Shaping a minibinder against an ArnR1-like winged helix domain

The starting design was an 83-residue minibinder that laid its second helix across the target, an ArnR1-like winged helix-turn-helix domain-containing protein from Methanolobus. All structures and binding changes described here came from a computational model judging predicted interfaces, and none was measured.

Target sequence: MGSGYIRRSRTAISVEILKTALEGAKKTHIVYSANLNFDMVNRYLEMLEEKGLIERKGNLYVTTSKGKEFQEIAKELGL

Starting design: DAVQRLVRFVRRLKRRVDRGGGESAGEDLRKIRAVQIFLDIMDFLEPDTPAEQQREIRELKRIVRELAERLERAEARERRRQQ

Modelled complex:
């Protein structure tokens, strides 16, 4: 399953991060859950925050209402 | 193929908008704005995207931007009629 490591799409990674942060998540939890390094997670969080899909609240990242809708639309489109 | 799924979705949406739409402009606008974000994410951190796919994504972004503008105008007209 992990052998030969199939590359996840950037959309799939984004949706995974948004799901992890639905009720708030520390960055370290997002790194662990998404199976990414800190640099990559930082880049995704910056992009998702810029798009208004996630927001930083102290030490937590919390998926916004827009982010919740975004991941639901991703499912509908098969992305 | 994610790009092709977006192409099909955008074509279907464009046909509905061109016909004057039976569904609310607000719902269609939410969907097209999500597509804009998907397209931006597809360009994010991908230096190896084939040139043909890059061109396809750029063209789709152009079409999607036009549709968003048309839907925003339609939504504004709907609000004025309901006042």
């Amino acid at each position: 399953m992990g052998s030969g490591y199939i590359r996840r799409s950037r959309t799939a990674i984004s949706v995974e991060i948004l799901k992890t942060a639905l009720e708030g998540a520390k960055k370290t939890h997002i790194v662990y859950s998404a199976n990414l390094n800190f640099d990559m997670v930082n880049r995704y969080l910056e992009m998702l925050e810029e798009k208004g899909l996630i927001e930083r609240k102290g030490n937590l990242y919390v998926t916004t209402s827009k982010g919740k809708e975004f991941q639901e639309i991703a499912k509908e489109l098969g992305l | 193929d994610a790009v092709q799924r977006l192409v099909r979705f955008v074509r279907r949406l464009k046909r509905r908008v061109d016909r004057g739409g039976g569904e609310s402009a607000g719902e269609d606008l939410r969907k097209i704005r999500a597509v804009q974000i998907f397209l931006d994410i597809m360009d994010f951190l991908e230096p190896d995207t084939p040139a043909e796919q890059q061109r396809e994504i750029r063209e789709l972004k152009r079409i999607v931007r036009e549709l968003a503008e048309r839907l925003e105008r339609a939504e504004a007209r709907e609000r004025r009629r309901q006042q």

The binder's Ile37, Phe38 and Ile41 covered a largely nonpolar patch around the target's Phe70. Its first helix rested on the target's C-terminal end, while the loop after its second helix lay against the target's Arg10. Each step altered the working design, meaning the best one so far.

The first step combined F38V and F44H. The binder's Phe38 had touched the target's Thr11, Phe70, Ala74 and Leu79, and Phe44 had lain against Arg10, Arg43, Tyr44 and Met47. The modelled interface was essentially unchanged, and the pair was dropped. Valine kept only Phe70 and Leu79, and histidine only Met47. New contacts from the binder's Lys31 and Leu45 may have compensated.

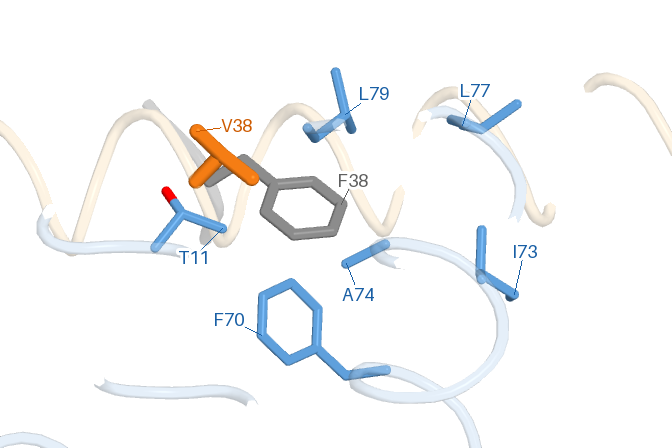
F38V beside the target's Thr11, Phe70, Ala74 and Leu79, with the old side chain in gray, the new one in orange and target residues in blue. Each close-up shows one of several predicted models, with close polar atoms joined by dashes; the text follows the consensus of the predictions, so the two can differ.

Next came A34W and D40Y. The binder's Ala34 had rested on the target's Ile73, and Asp40 had formed a salt bridge with Lys51. This was computed to be strongly unfavorable. The model could no longer place the binder with confidence, so crowding by tryptophan and loss of the charge pair remain only possible explanations.

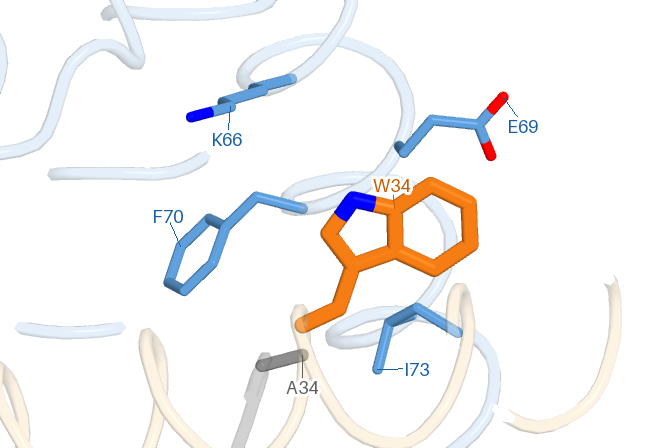
A34W with the target's Lys66, Glu69, Phe70 and Ile73.

F38M and L45G replaced the phenylalanine on the nonpolar patch and a loop leucine that touched the target's Met40 and Arg43. The modelled interface improved, and both entered the working design. Methionine kept the ring's partners, added the target's Ile73 and Leu77, and made a backbone hydrogen bond to Thr11, while glycine only grazed Arg10. A flexible side chain may follow this surface better, though the glycine could also have contributed.

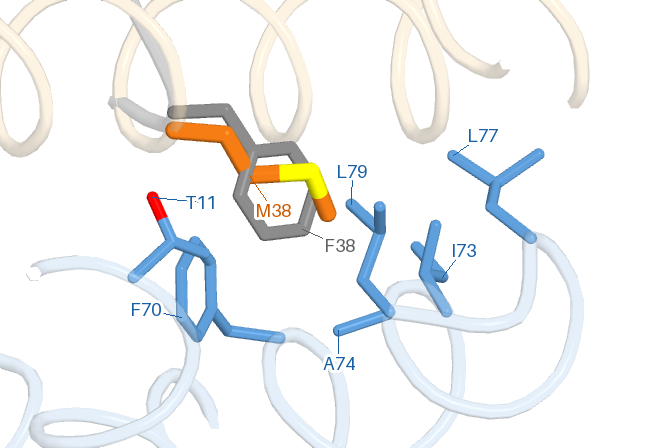
F38M among the target's Thr11, Phe70, Ile73, Ala74, Leu77 and Leu79.

R30K and A34R changed the binder's salt-bridge partner for the target's Glu69, along with the alanine on Ile73. The pair was computed to be unfavorable. Arg34 took over the salt bridge and also reached the target's Lys66 and Phe70, but Lys30 scarcely met Glu69, and the binder's Met38 lost its packing on Thr11. A long residue at 34 may have disturbed the helix's seating.

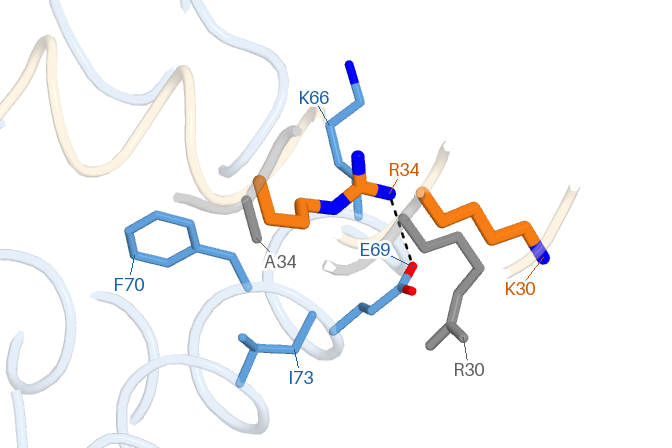
A34R and R30K near the target's Lys66, Glu69, Phe70 and Ile73.

R5A and R30S shortened two binder arginines, one lying on the target's Gly78 and Leu79, the other paired with Glu69. The modelled interface deteriorated sharply. Ala5 touched Leu77 instead, Ser30 made no salt bridge, and the binder's Leu6, Met38 and Ile41 each lost a contact. Trimming both peripheral side chains seems to have loosened the center too.

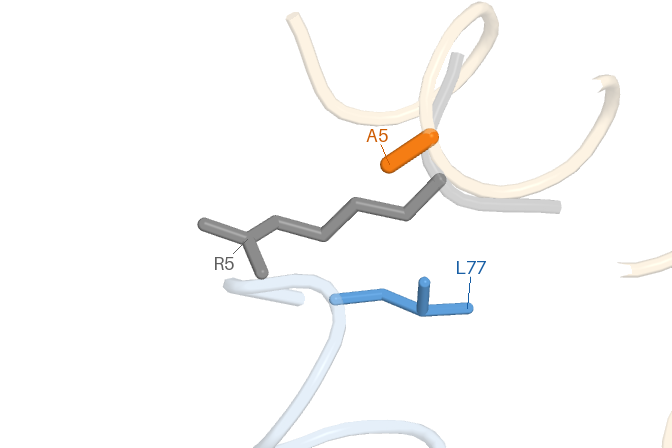
R5A near the target's Leu77, with the old binder laid onto the new pose.

R5L revisited the arginine on the target's Gly78 and Leu79, while D48I replaced a loop aspartate paired with the target's Arg10. The computed effect was neutral, and neither was kept. Leu5 retained Gly78, and Ile48 leaned on Arg10. Nonpolar contact may have made up for the lost charge pair.

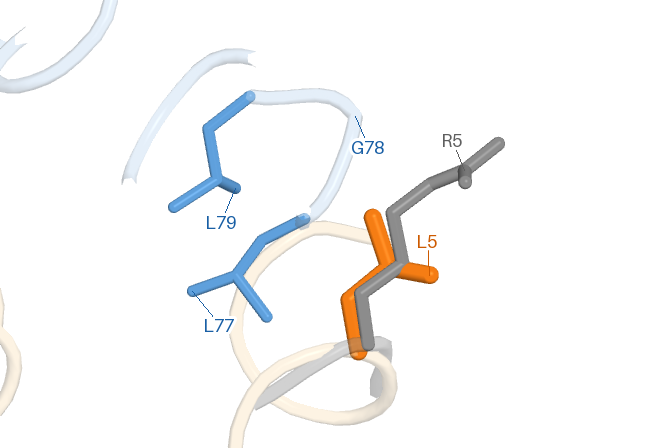
R5L beside the target's Leu77, Gly78 and Leu79.

R5H and L6W placed rings at two first-helix positions that both touched the target's Leu79. Here the modelled interface deteriorated. His5 only brushed the target, and although Trp6 covered Leu77 and Leu79, the binder's Met38 lost Leu77. The tryptophan may have competed with methionine for the same surface.

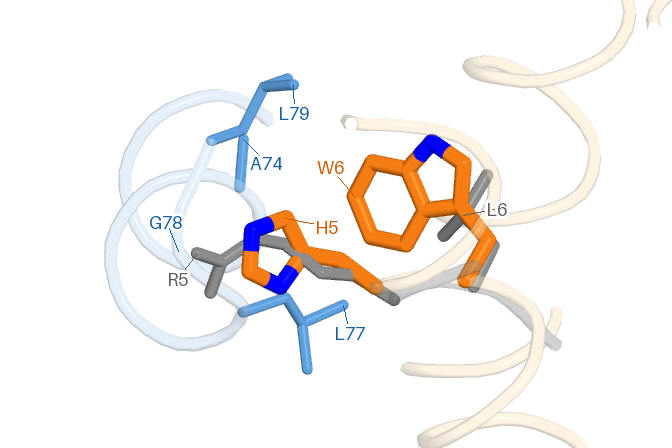
R5H and L6W with the target's Ala74, Leu77, Gly78 and Leu79.

The same two neighbors of the target's Leu79 then received R5T and L6M. The modelled interface held steady, so the working design stood. Thr5 sat against Leu79 and Met6 touched it lightly, suggesting that this edge accepts some variety.

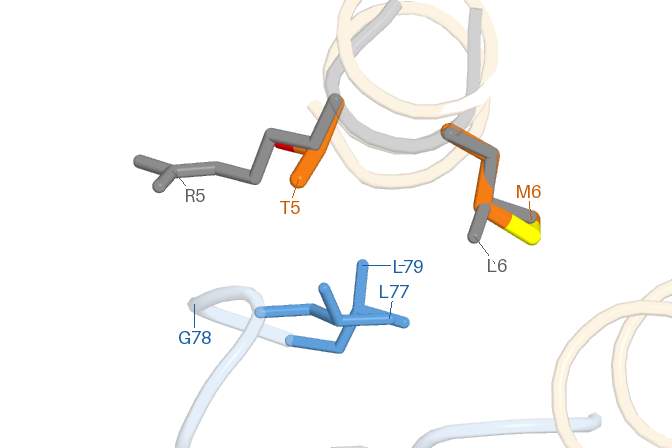
R5T and L6M near the target's Leu77, Gly78 and Leu79.

A2L and M42E followed. The binder's Ala2 had hardly reached the target's Leu79, and Met42 had offered a backbone hydrogen bond to Arg10. The step was computed to be favorable, and both substitutions were carried forward. Leu2 settled on the target's Ser9 and Thr11. Glu42 kept the old bond and added others to Thr11 and to the backbone of Arg10 and Thr11. Carboxylates suit exposed amide groups near the start of a helix, which may explain the gain, although the leucine's share is unknown. Elsewhere, the binder's Arg5 now bonded to the backbone of the target's Leu77, and Lys31 paired with Glu76.

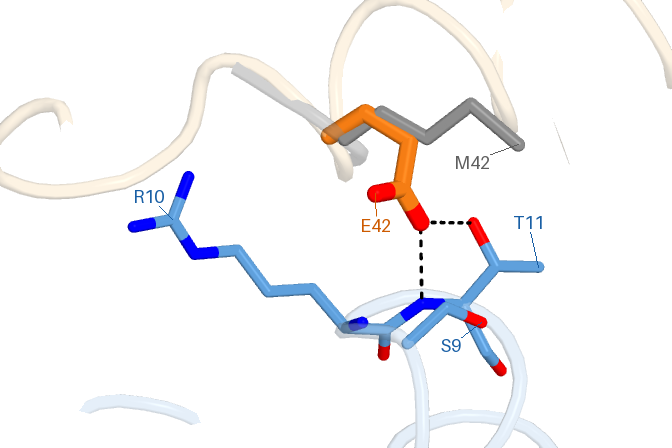
M42E with the target's Ser9, Arg10 and Thr11.

E42Y and E46R replaced that glutamate and another whose backbone bonded to the target's Arg10. The result was computed to be unfavorable. Tyr42 merely skimmed Arg10 and Thr11, Arg46 found no stable partner, and the binder's Asp48 lost its salt bridge. Broken hydrogen bonds and added positive charge near Arg10 were both plausible causes.

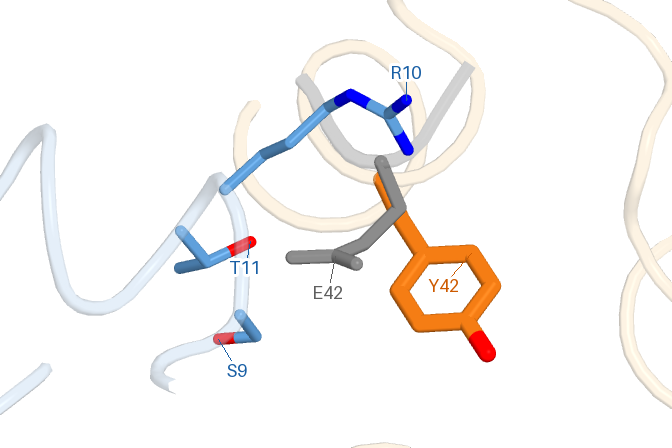
E42Y beside the target's Ser9, Arg10 and Thr11.

R30K was then paired with R33M. The binder's Arg30 still bridged to the target's Glu69, whereas Arg33 had no lasting contact. Little changed in the modelled interface, and neither was retained. Lys30 only grazed Glu69 and Ile73, and Met33 stayed clear. The salt bridge thus looked dispensable, pointing toward A34R as the earlier problem, though the working design had since changed.

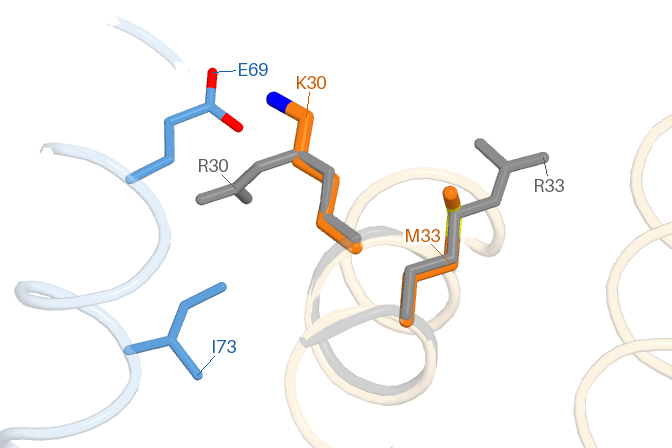
R30K and R33M with the target's Glu69 and Ile73.

F9K and E42Y altered the binder's ring on the target's Leu77 and the glutamate bonded to Arg10 and Thr11. The modelled interface deteriorated. Lys9 still touched Leu77, but Tyr42 only rested on Ser9, without hydrogen bonds. Two setbacks with different partners suggested that the glutamate mattered, without isolating it.

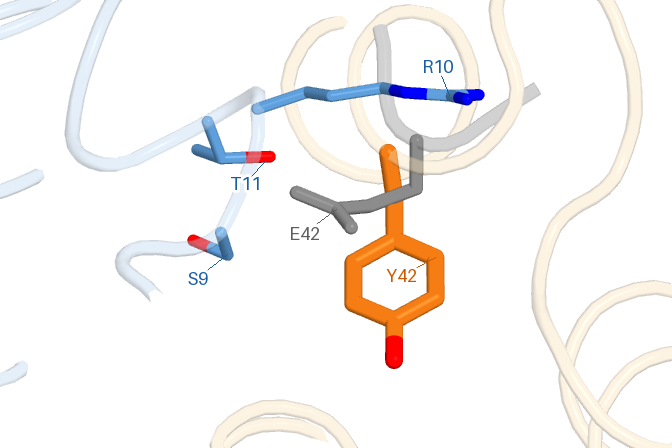
E42Y near the target's Ser9, Arg10 and Thr11.

R30P and P47K exchanged the arginine paired with the target's Glu69 and a loop proline with no regular contact. The modelled interface improved, and this became the working design. Neither new residue made appreciable contact, so any benefit was probably indirect. The binder's Gly45 and Thr49 now bonded to the target's Arg10 in place of Glu46 and Asp48, and Lys31 reached Ile73. Removing the proline may have let the loop resettle, but the two effects were not separated.

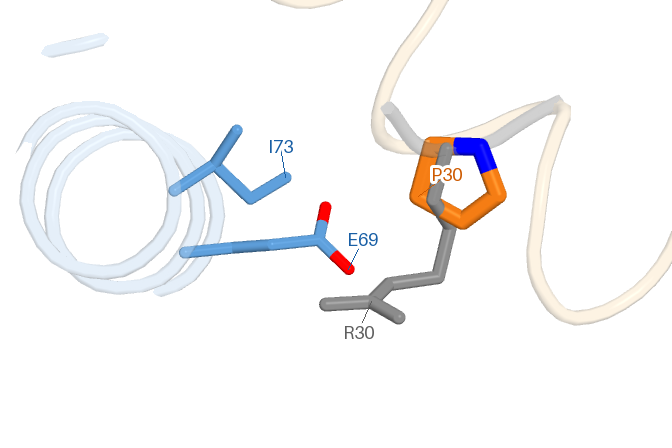
R30P beside the target's Glu69 and Ile73.

L2R and F9Q put polar side chains where the binder's Leu2 touched the target's Ser9 and Thr11, and Phe9 touched Glu76 and Leu77. This was computed to be unfavorable. Arg2 kept only Ser9. Gln9 touched Leu77 and Leu79 and bonded to the Leu77 backbone, but the binder's Arg5 and Leu6 lost hold of Leu77. The new bond apparently did not repay the lost nonpolar cover.

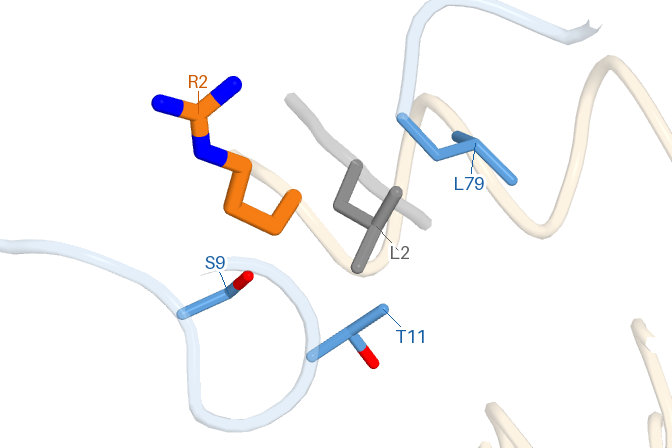
L2R with the target's Ser9, Thr11 and Leu79.

R5A and A34D changed the binder's arginine bonded to the target's Leu77 and its alanine on Ile73. The modelled interface deteriorated badly. Ala5 lost the bond and barely reached the target, while Asp34 pressed on Phe70 and Ile73 close to the like-charged Glu69. Repulsion was a likely contributor, but R5A had now featured in two large setbacks and could share the blame.

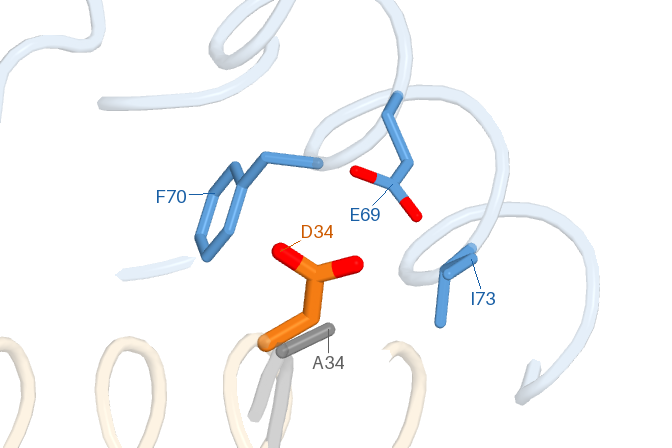
A34D against the target's Glu69, Phe70 and Ile73.

G45Y and T49Q altered two loop residues that hydrogen-bonded to the target's Arg10. The computed outcome was about even, leaving the working design in place. Tyr45 preserved the backbone bond and added packing on the target's Arg10, Met40 and Arg43, while Gln49 lost its bond. Gain and loss may have cancelled.

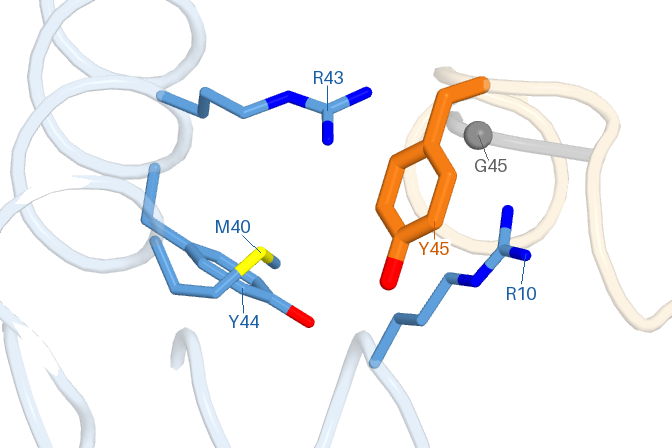
G45Y among the target's Arg10, Met40, Arg43 and Tyr44.

F9H and V35A replaced the binder's ring on the target's Glu76 and Leu77 and a valine without steady target contact. Together they were computed to be unfavorable. His9 kept only Leu77, Ala35 remained out of contact, and the binder's Arg5 and Leu6 lost their packing on Leu77. A more polar ring may support this cluster less well, though V35A could have affected the binder's own fold.

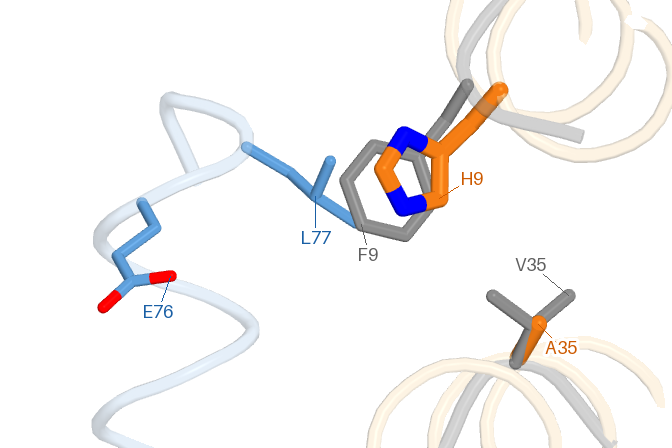
F9H and V35A with the target's Glu76 and Leu77.

The best design overall carried A2L, R30P, F38M, M42E, L45G and P47K. Its interface was confidently modelled and was predicted to be far better than the starting one.

Final design: DLVQRLVRFVRRLKRRVDRGGGESAGEDLPKIRAVQIMLDIEDFGEKDTPAEQQREIRELKRIVRELAERLERAEARERRRQQ

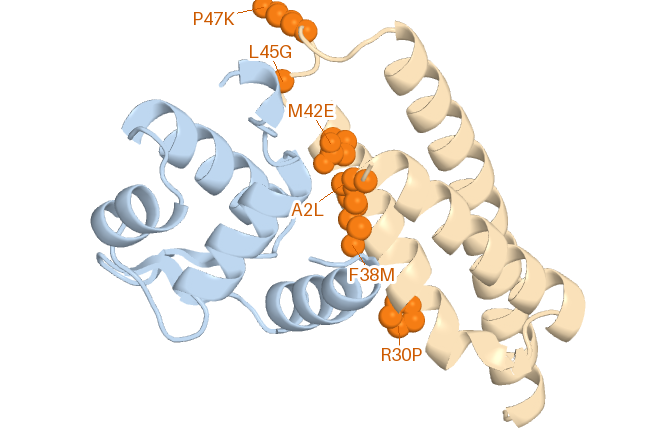
The final complex, with the target in pale blue, the binder in pale orange and side chains that differ from the start as orange spheres.

What the predictions favored, always from paired substitutions, was a nonpolar center with polar anchors beside it. The binder's Ile37, flexible Met38 and Ile41 covered the patch around the target's Phe70, with a small alanine at 34 against Ile73. At the target's Arg10 and Thr11, the preferred arrangement was glutamate at binder position 42, leucine at 2 and a loop offering hydrogen bonds. Phenylalanine at 9, supported by Arg5 and Leu6, suited the target's Leu77. The binder's Asp40 stayed paired with the target's Lys51, whereas the salt bridge to Glu69 was expendable. The predictions argued against bulk or charge at binder position 34, tyrosine at 42, polar residues at 9, alanine at 5, and rings at 5 and 6 together.